Designing an antibody Fv against a small ubiquitin-related modifier

A loop valine, offering a hydrophobic surface amid charged neighbours, marks this site on the small ubiquitin-related modifier from Lophotrochozoa.

Target sequence: MTDKETKDVKPNTDHVNLRVSNQDGSSVTFKIKKHASLKKLMNAYCAREGIDMNAVKFRFDGVPLNPEDTAADLNMEDDDTIDVFQNQTGGGLVEAC

Starting Fv: VH: QVQLKQSGAELMKPGASVKISCKATGYTNKFSATEWVKQRPGHGLEWIGEIWHRTGEINYNEKFKGKATLTADTSSNTAYMQLSSLTSEDSAVYYCARTKPPKLSGRLIVFWAFWGQGTSVTVSS VL: DIQLTQSPASLSASVGETVTITCRASGNIGNNLAWYQQKQGKSPQLLVYNANNLADGVPSRFSGSGSGTQYSLKINSLQPEDFGNYYCQHSGEFTATFGGGTKLELK

Predicted starting complex, target first:
């Protein structure tokens, strides 16, 4: 009857909600596990937007991201924003598009 | 106790190339960049470019494209800048700098908290 | 590209005075502005980041302010160790730019 120790279970913080915003100001929100690679998020965003992953760069707080990075690696928190940029055009940057 | 140690002073002839190193000790953050800065005597600071260690992305000040080449060796935690086709205008002190890593407080300090001691390059006539 | 115009280029002041150095950007930089101090013969040291945040270990007599295109560094009650050069700096996503500098000399 008495039941519980009053000790609460740890908060459920295995996941984080991240916004992905482009330079037009539009954004899409993804919920991911903090220790999962960002590859799925990047692929899902690019598929949703109809863009080639090789045509864009992803950044968090000015830091370039690799698909193998995780939200935990960069200490991302709920409602943080990942920024998406088009690769540079002109000026000798070719295959980057 | 982060330290950036740069290679020593260089006396160079016109037309030569020089490579400056910047070794980080006590610094383990893979999500930072090494920034390079030029300062001629009696002049201000001039940004040359940056190299991001995790991704290998390099961004140059347009003025220094063709003059400076940035590389890094992640196994030794060392960044390099090569200056080619040296002229007297390349005589300067060159600094490396790095951003503070992402933090316990959860915010990246995007500006350059750690600086090397400088490397003087003198190009003789 | 963003250009930064720093003024004054030089400034003479006495210990105990309050001085203000300004930095104007050619376009809105969204508080992505830092201030550095460089004493003669030494490397630059970060004073202020994101326009108004003091870096670790910087005395509270330093303060940064501003927004949009206009930014200032204020030094209250100057100390002997405050004389030297000051630079503002903006970091864009792919570029960085310094102001021309302000030399602060003992009167």
């Amino acid at each position: 009857m008495t039941d519980k120790e009053t000790k609460d279970v740890k908060p459920n913080t295995d996941h984080v909600n991240l916004r992905v915003s482009n330079q037009d100001g539009s954004s899409v929100t993804f919920k991911i596990k903090k220790h999962a690679s960002l590859k799925k998020l990047m692929n899902a965003y690019c598929a949703r937007e109809g863009i080639d992953m090789n045509a864009v760069k992803f950044r968090f707080d000015g830091v370039p991201l690799n698909p193998e990075d995780t939200a935990a690696d960069l200490n991302m928190e709920d409602d943080d924003t990942i920024d998406v940029f088009q690769n540079q055009t002109g000026g000798g940057l070719v295959e980057a598009c | 106790q982060v330290q950036l140690k740069q290679s020593g002073a260089e006396l160079m002839k016109p037309g030569a190339s020089v490579k400056i190193s910047c070794k980080a000790t006590g610094y383990t953050n893979k999500f930072s960049a090494t920034e390079w800065v030029k300062q001629r005597p009696g002049h201000g600071l001039e940004w040359i470019g940056e190299i991001w260690h995790r991704t290998g992305e390099i961004n140059y000040n347009e003025k220094f494209k063709g003059k400076a080449t940035l590389t890094a060796d992640t196994s030794s935690n060392t960044a390099y800048m090569q200056l080619s086709s040296l002229t007297s205008e390349d005589s300067a002190v060159y600094y490396c700098a790095r951003t503070k890593p992402p933090k316990l407080s959860g915010r990246l300090i995007v500006f350059w908290a750690f600086w090397g001691q400088g490397t003087s390059v003198t190009v003789s006539s | 590209d963003i250009q930064l115009t720093q003024s004054p280029a030089s400034l003479s002041a006495s210990v105990g005075e309050t001085v203000t150095i300004t930095c104007r950007a050619s376009g809105n930089i969204g508080n992505n502005l830092a201030w550095y101090q460089q004493k003669q013969g030494k490397s630059p040291q970060l004073l202020v980041y994101n326009a108004n945040n003091l870096a670790d270990g910087v005395p509270s007599r330093f303060s940064g302010s501003g927004s949009g295109t206009q930014y200032s560094l204020k030094i209250n009650s100057l100390q002997p160790e405050d004389f030297g050069n000051y630079y503002c700096q903006h970091s864009g996503e792919f570029t960085a730019t310094f102001g021309g500098g302000t030399k602060l000399e003992l009167k």

All structures and outcomes here are computed predictions, untested in the laboratory. Binder residues carry H: (heavy chain) or L: (light chain), target residues have no prefix, and numbering is sequential along each chain. The starting Fv is the first running best.

1. What does H:E57D/L:F94L do? In CDR-H2, H:E57 forms salt bridges with K57 and R59 and touches P64, while L:F94 in CDR-L3 rests against R59 and F85. Predicted binding is reduced, and the variant cannot be placed reliably. The smaller side chains may fall short of their partners, though neither substitution is isolated.

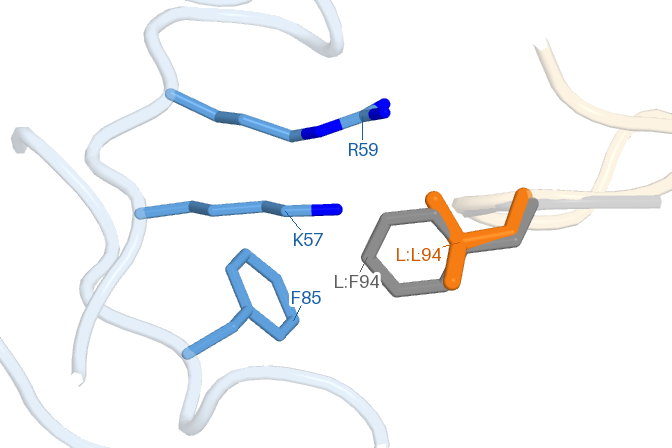
L:F94L overlaid on the earlier pose, with the old side chain gray, the new one orange, and target K57, R59 and F85 blue. Each close-up shows one of several predicted models, with close polar atoms joined by dashes; the discussion ignores those that don't recur across predictions.

2. H:W52 in CDR-H2 lies against V63 and P64, so what follows from H:W52E? The modelled interface deteriorates. No dependable pose emerges, but a charged carboxylate is probably a poor replacement for a broad ring over nonpolar residues.

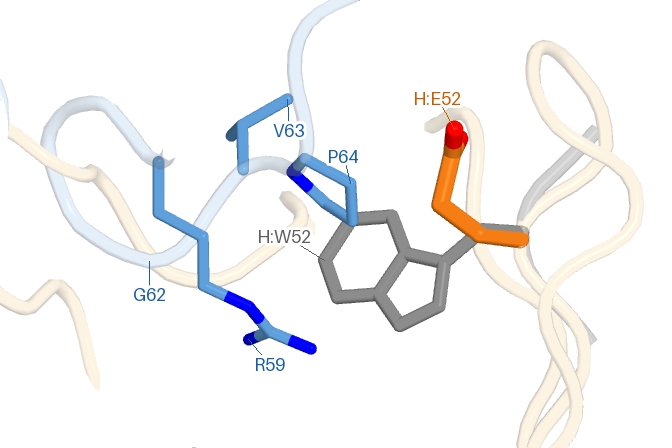
H:W52E overlaid on the earlier pose, with target R59, G62, V63 and P64.

3. How does H:N59Q/H:G106L fare, when H:N59 in CDR-H2 only grazes R59 and H:G106 in CDR-H3 only grazes N75? Predicted binding is reduced. The new contacts are uncertain and leave this unexplained, although added bulk or lost glycine flexibility could contribute.

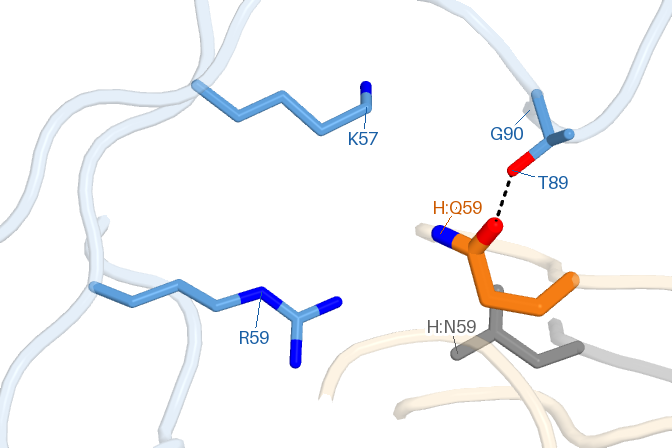
H:N59Q with target K57, R59, T89 and G90.

4. H:F31 in CDR-H1 sits against V63, D73 and L74. What is the effect of H:F31M? The modelled interface deteriorates, leaving no trustworthy pose. Methionine is also hydrophobic, so the flat, rigid shape of the ring may matter.

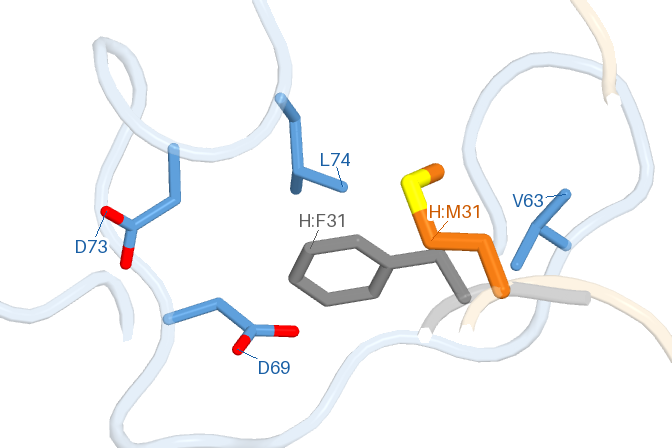
H:F31M with target V63, D69, D73 and L74.

5. What comes of H:L108Y/L:F94Y, where H:L108 in CDR-H3 contacts D61 and V63, and L:F94 contacts R59 and F85? Predicted binding is reduced, and the binder's placement is unclear. Either tyrosine might crowd its neighbours or bury a hydroxyl without a partner.

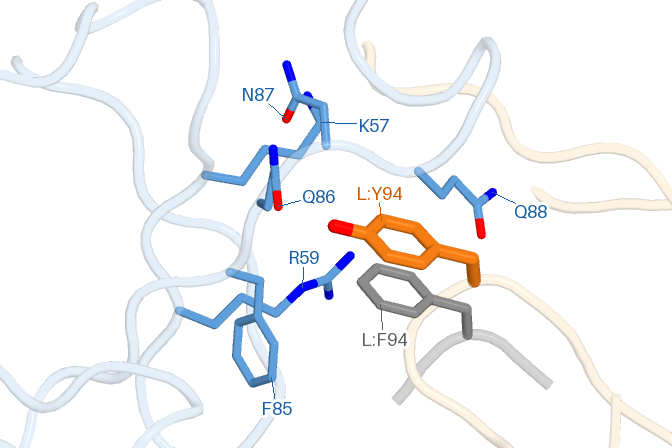
L:F94Y with target K57, R59, F85 and Q86 to Q88.

6. H:F31 covers V63, D73 and L74, and H:R54 in CDR-H2 forms a salt bridge with D69. How does H:F31D/H:R54Q compare? The modelled interface deteriorates, with no reliable structure to inspect. Aspartate plausibly suits neither the nonpolar residues nor acidic D73, while the glutamine's share is unknown.

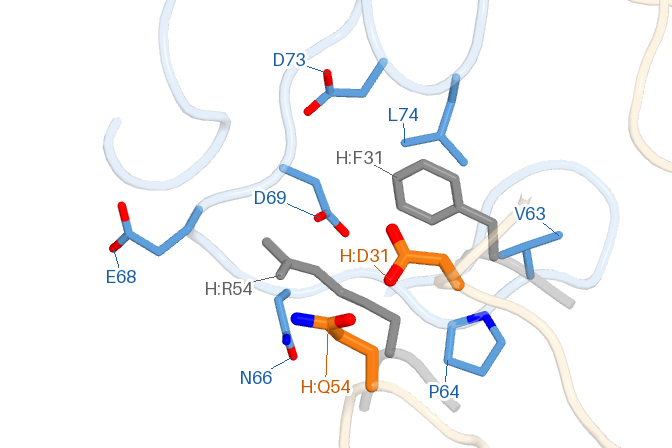
H:F31D/H:R54Q overlaid on the earlier pose, with target V63, N66, D69, D73 and L74.

7. What happens with H:R54G/L:F94Y, which replaces the partner of D69 and the ring against R59 and F85? Predicted binding is reduced, and the pose is unresolved. Both trials containing L:F94Y lose ground, which casts suspicion on the hydroxyl, but glycine could also loosen CDR-H2.

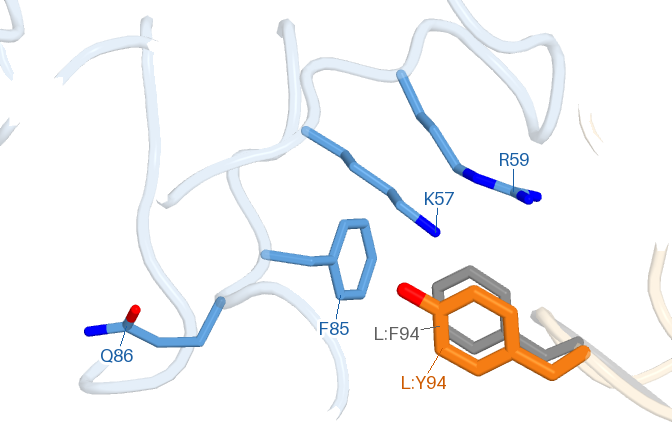
L:F94Y overlaid on the earlier pose, with target K57, R59, F85 and Q86.

8. H:F31 touches V63, D73 and L74, while H:W52 touches V63 and P64. Where does H:F31K/H:W52V lead? The modelled interface deteriorates, and no credible placement is found. As with the single substitutions at these positions, loss of aromatic cover is a likely cause.

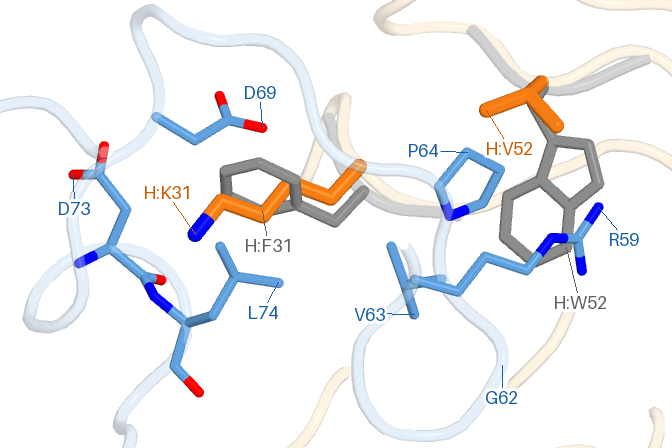
H:F31K/H:W52V overlaid on the earlier pose, with target V63, P64, D73 and L74.

9. What does H:R54N/L:E93P bring? H:R54 pairs with D69, and L:E93 in CDR-L3 leans on F85 and makes a backbone hydrogen bond to R59. Predicted binding is greatly improved, and this becomes the running best. H:N54 trades the salt bridge for a hydrogen bond to the P64 backbone and a backbone hydrogen bond with N66, while L:P93 keeps the glutamate's contacts. A short amide may fit this target loop closely, and proline may stiffen CDR-L3, but their contributions cannot be separated.

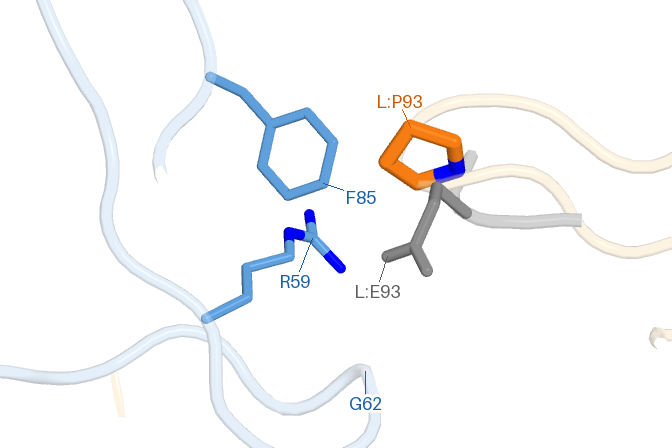
L:E93P with target R59, G62 and F85.

10. H:E57 pairs with K57 and R59, and H:S105 in CDR-H3 just brushes E77. What results from H:E57K/H:S105R? The modelled interface deteriorates sharply, and the new contacts cannot be assigned. Lysine probably repels the basic residues that glutamate attracts, though the arginine may also contribute.

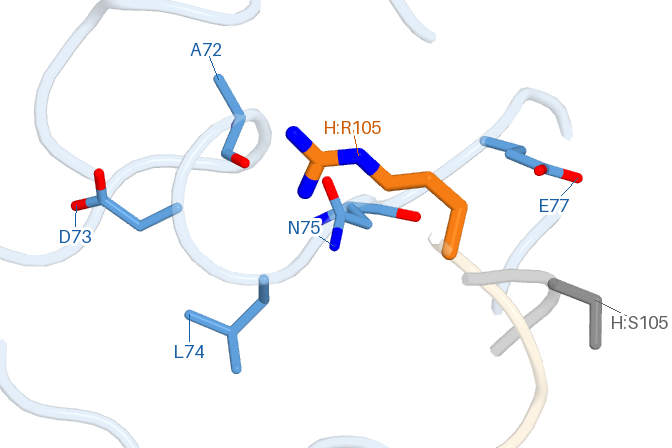
H:S105R overlaid on the earlier pose, with target D73, L74, N75 and E77.

11. What does H:N59K do at a position that only skims R59? Predicted binding is reduced. The lysine makes faint contact with Q88 and H:L108 gains contact with D61, but H:E57 loses its salt bridge to K57, and L:F94 leaves K57 and R59. Extra positive charge may unsettle this basic patch.

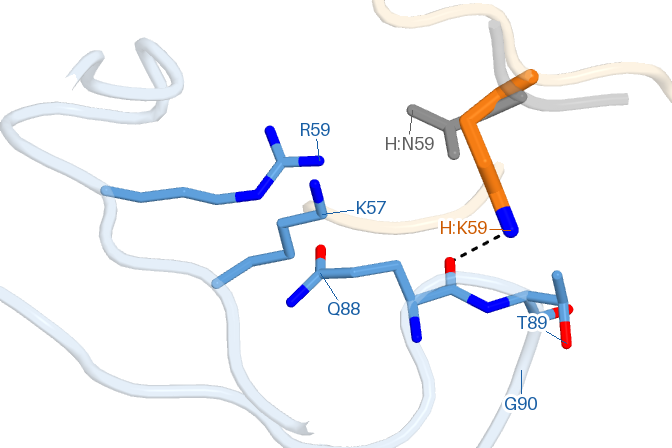
H:N59K with target K57, R59 and Q88.

12. H:K30 in CDR-H1 scarcely reaches D69, and H:E50 in CDR-H2 has no consistent target contact. How does H:K30F/H:E50K turn out? Predicted binding is greatly reduced. The pose shifts, H:F30 finds no lasting partner, and H:K50 lies near R59. Repulsion there may outweigh the new salt bridges from H:R107 to D61 and D80, although neither substitution is tested alone.

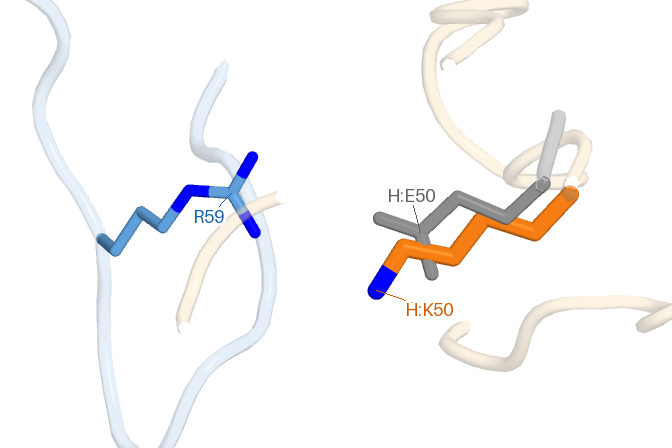
H:E50K with target R59.

13. What is the effect of H:P101I/H:W112I, at two CDR-H3 positions without steady target contacts? The modelled interface improves, and both substitutions join the running best. H:I101 meets V63, while H:I112 still has no regular partner. The binder shifts, so that H:T55 reaches L65, and H:L108 gains contact with F60 and a backbone hydrogen bond to D61. Meanwhile H:F31 leaves V63, L:P93 leaves F85, and H:E57 loses its salt bridge to K57. The new nonpolar packing plausibly helps, but either substitution could drive the shift.

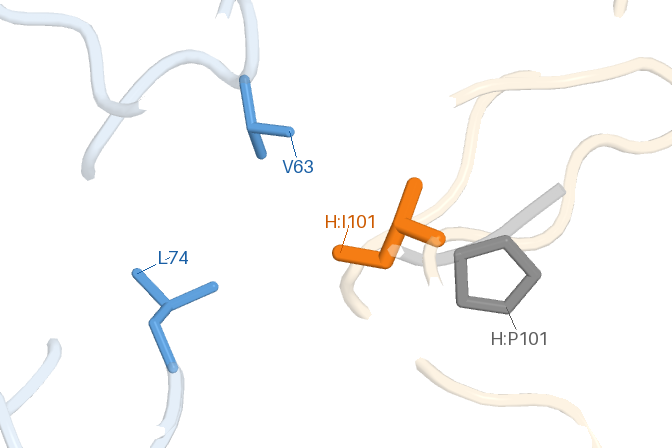
H:P101I with target V63 and L74.

14. With H:K30 now forming a salt bridge to D69, what does H:K30R do? Predicted binding is essentially unchanged, so the running best keeps lysine. Arginine pairs with both D69 and D73, H:E57 regains its bridge to K57, and L:P93 returns to F85. These additions bring no clear benefit, perhaps because exposed ion pairs compete with water.

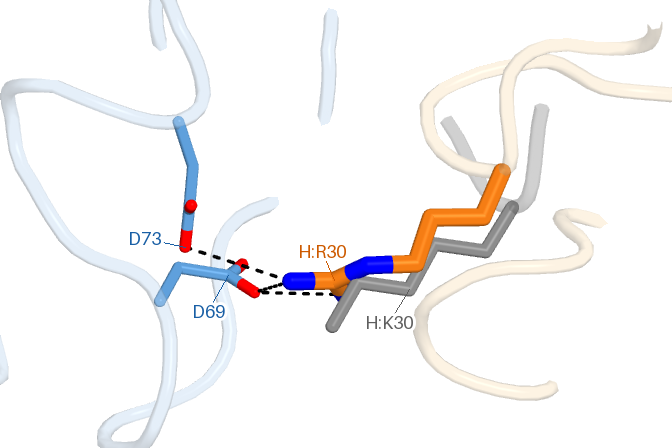
H:K30R with target D69 and D73.

15. H:V110 in CDR-H3 lightly touches D61 and V63. What follows from H:V110I? Predicted binding is improved, and the substitution is kept. Isoleucine settles against G62 and V63, its extra methyl group probably closing a small gap while preserving the branched shape.

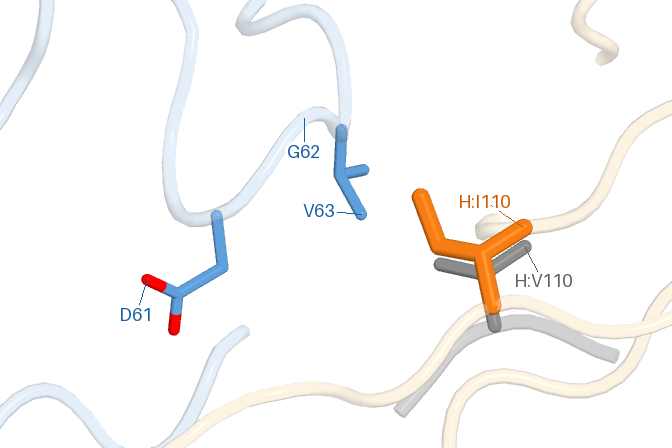
H:V110I with target D61, G62 and V63.

The overall best design comes from trial 15 and carries H:R54N/H:P101I/H:V110I/H:W112I/L:E93P. Its predicted binding is greatly improved over the start, and its interface is modelled with moderate confidence.

Final Fv: VH: QVQLKQSGAELMKPGASVKISCKATGYTNKFSATEWVKQRPGHGLEWIGEIWHNTGEINYNEKFKGKATLTADTSSNTAYMQLSSLTSEDSAVYYCARTKIPKLSGRLIIFIAFWGQGTSVTVSS VL: DIQLTQSPASLSASVGETVTITCRASGNIGNNLAWYQQKQGKSPQLLVYNANNLADGVPSRFSGSGSGTQYSLKINSLQPEDFGNYYCQHSGPFTATFGGGTKLELK

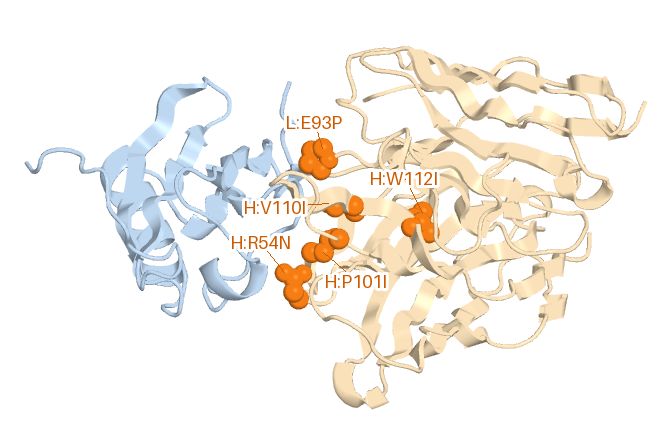
The final complex, with the target pale blue, the binder pale orange, and side chains that differ from the start as orange spheres.

The predictions favor hydrophobic cover over the target loop from F60 to P64 and nearby L74. That means aromatic rings at H:F31 and H:W52, with branched aliphatic side chains at H:I101, H:L108 and H:I110 around V63. They also favor a short amide at H:N54 bonding to P64 and N66, introduced together with L:P93, and phenylalanine at L:F94 against R59, F85 and target L93.

At the edges, the final model pairs opposite charges: H:E57 with R59, H:K30 with D69, and H:K103 with E77 and D80. Further salt bridges need not help. The predictions argue against replacing the contacting aromatic rings, and against placing lysine near R59 at heavy-chain positions 50, 57 or 59.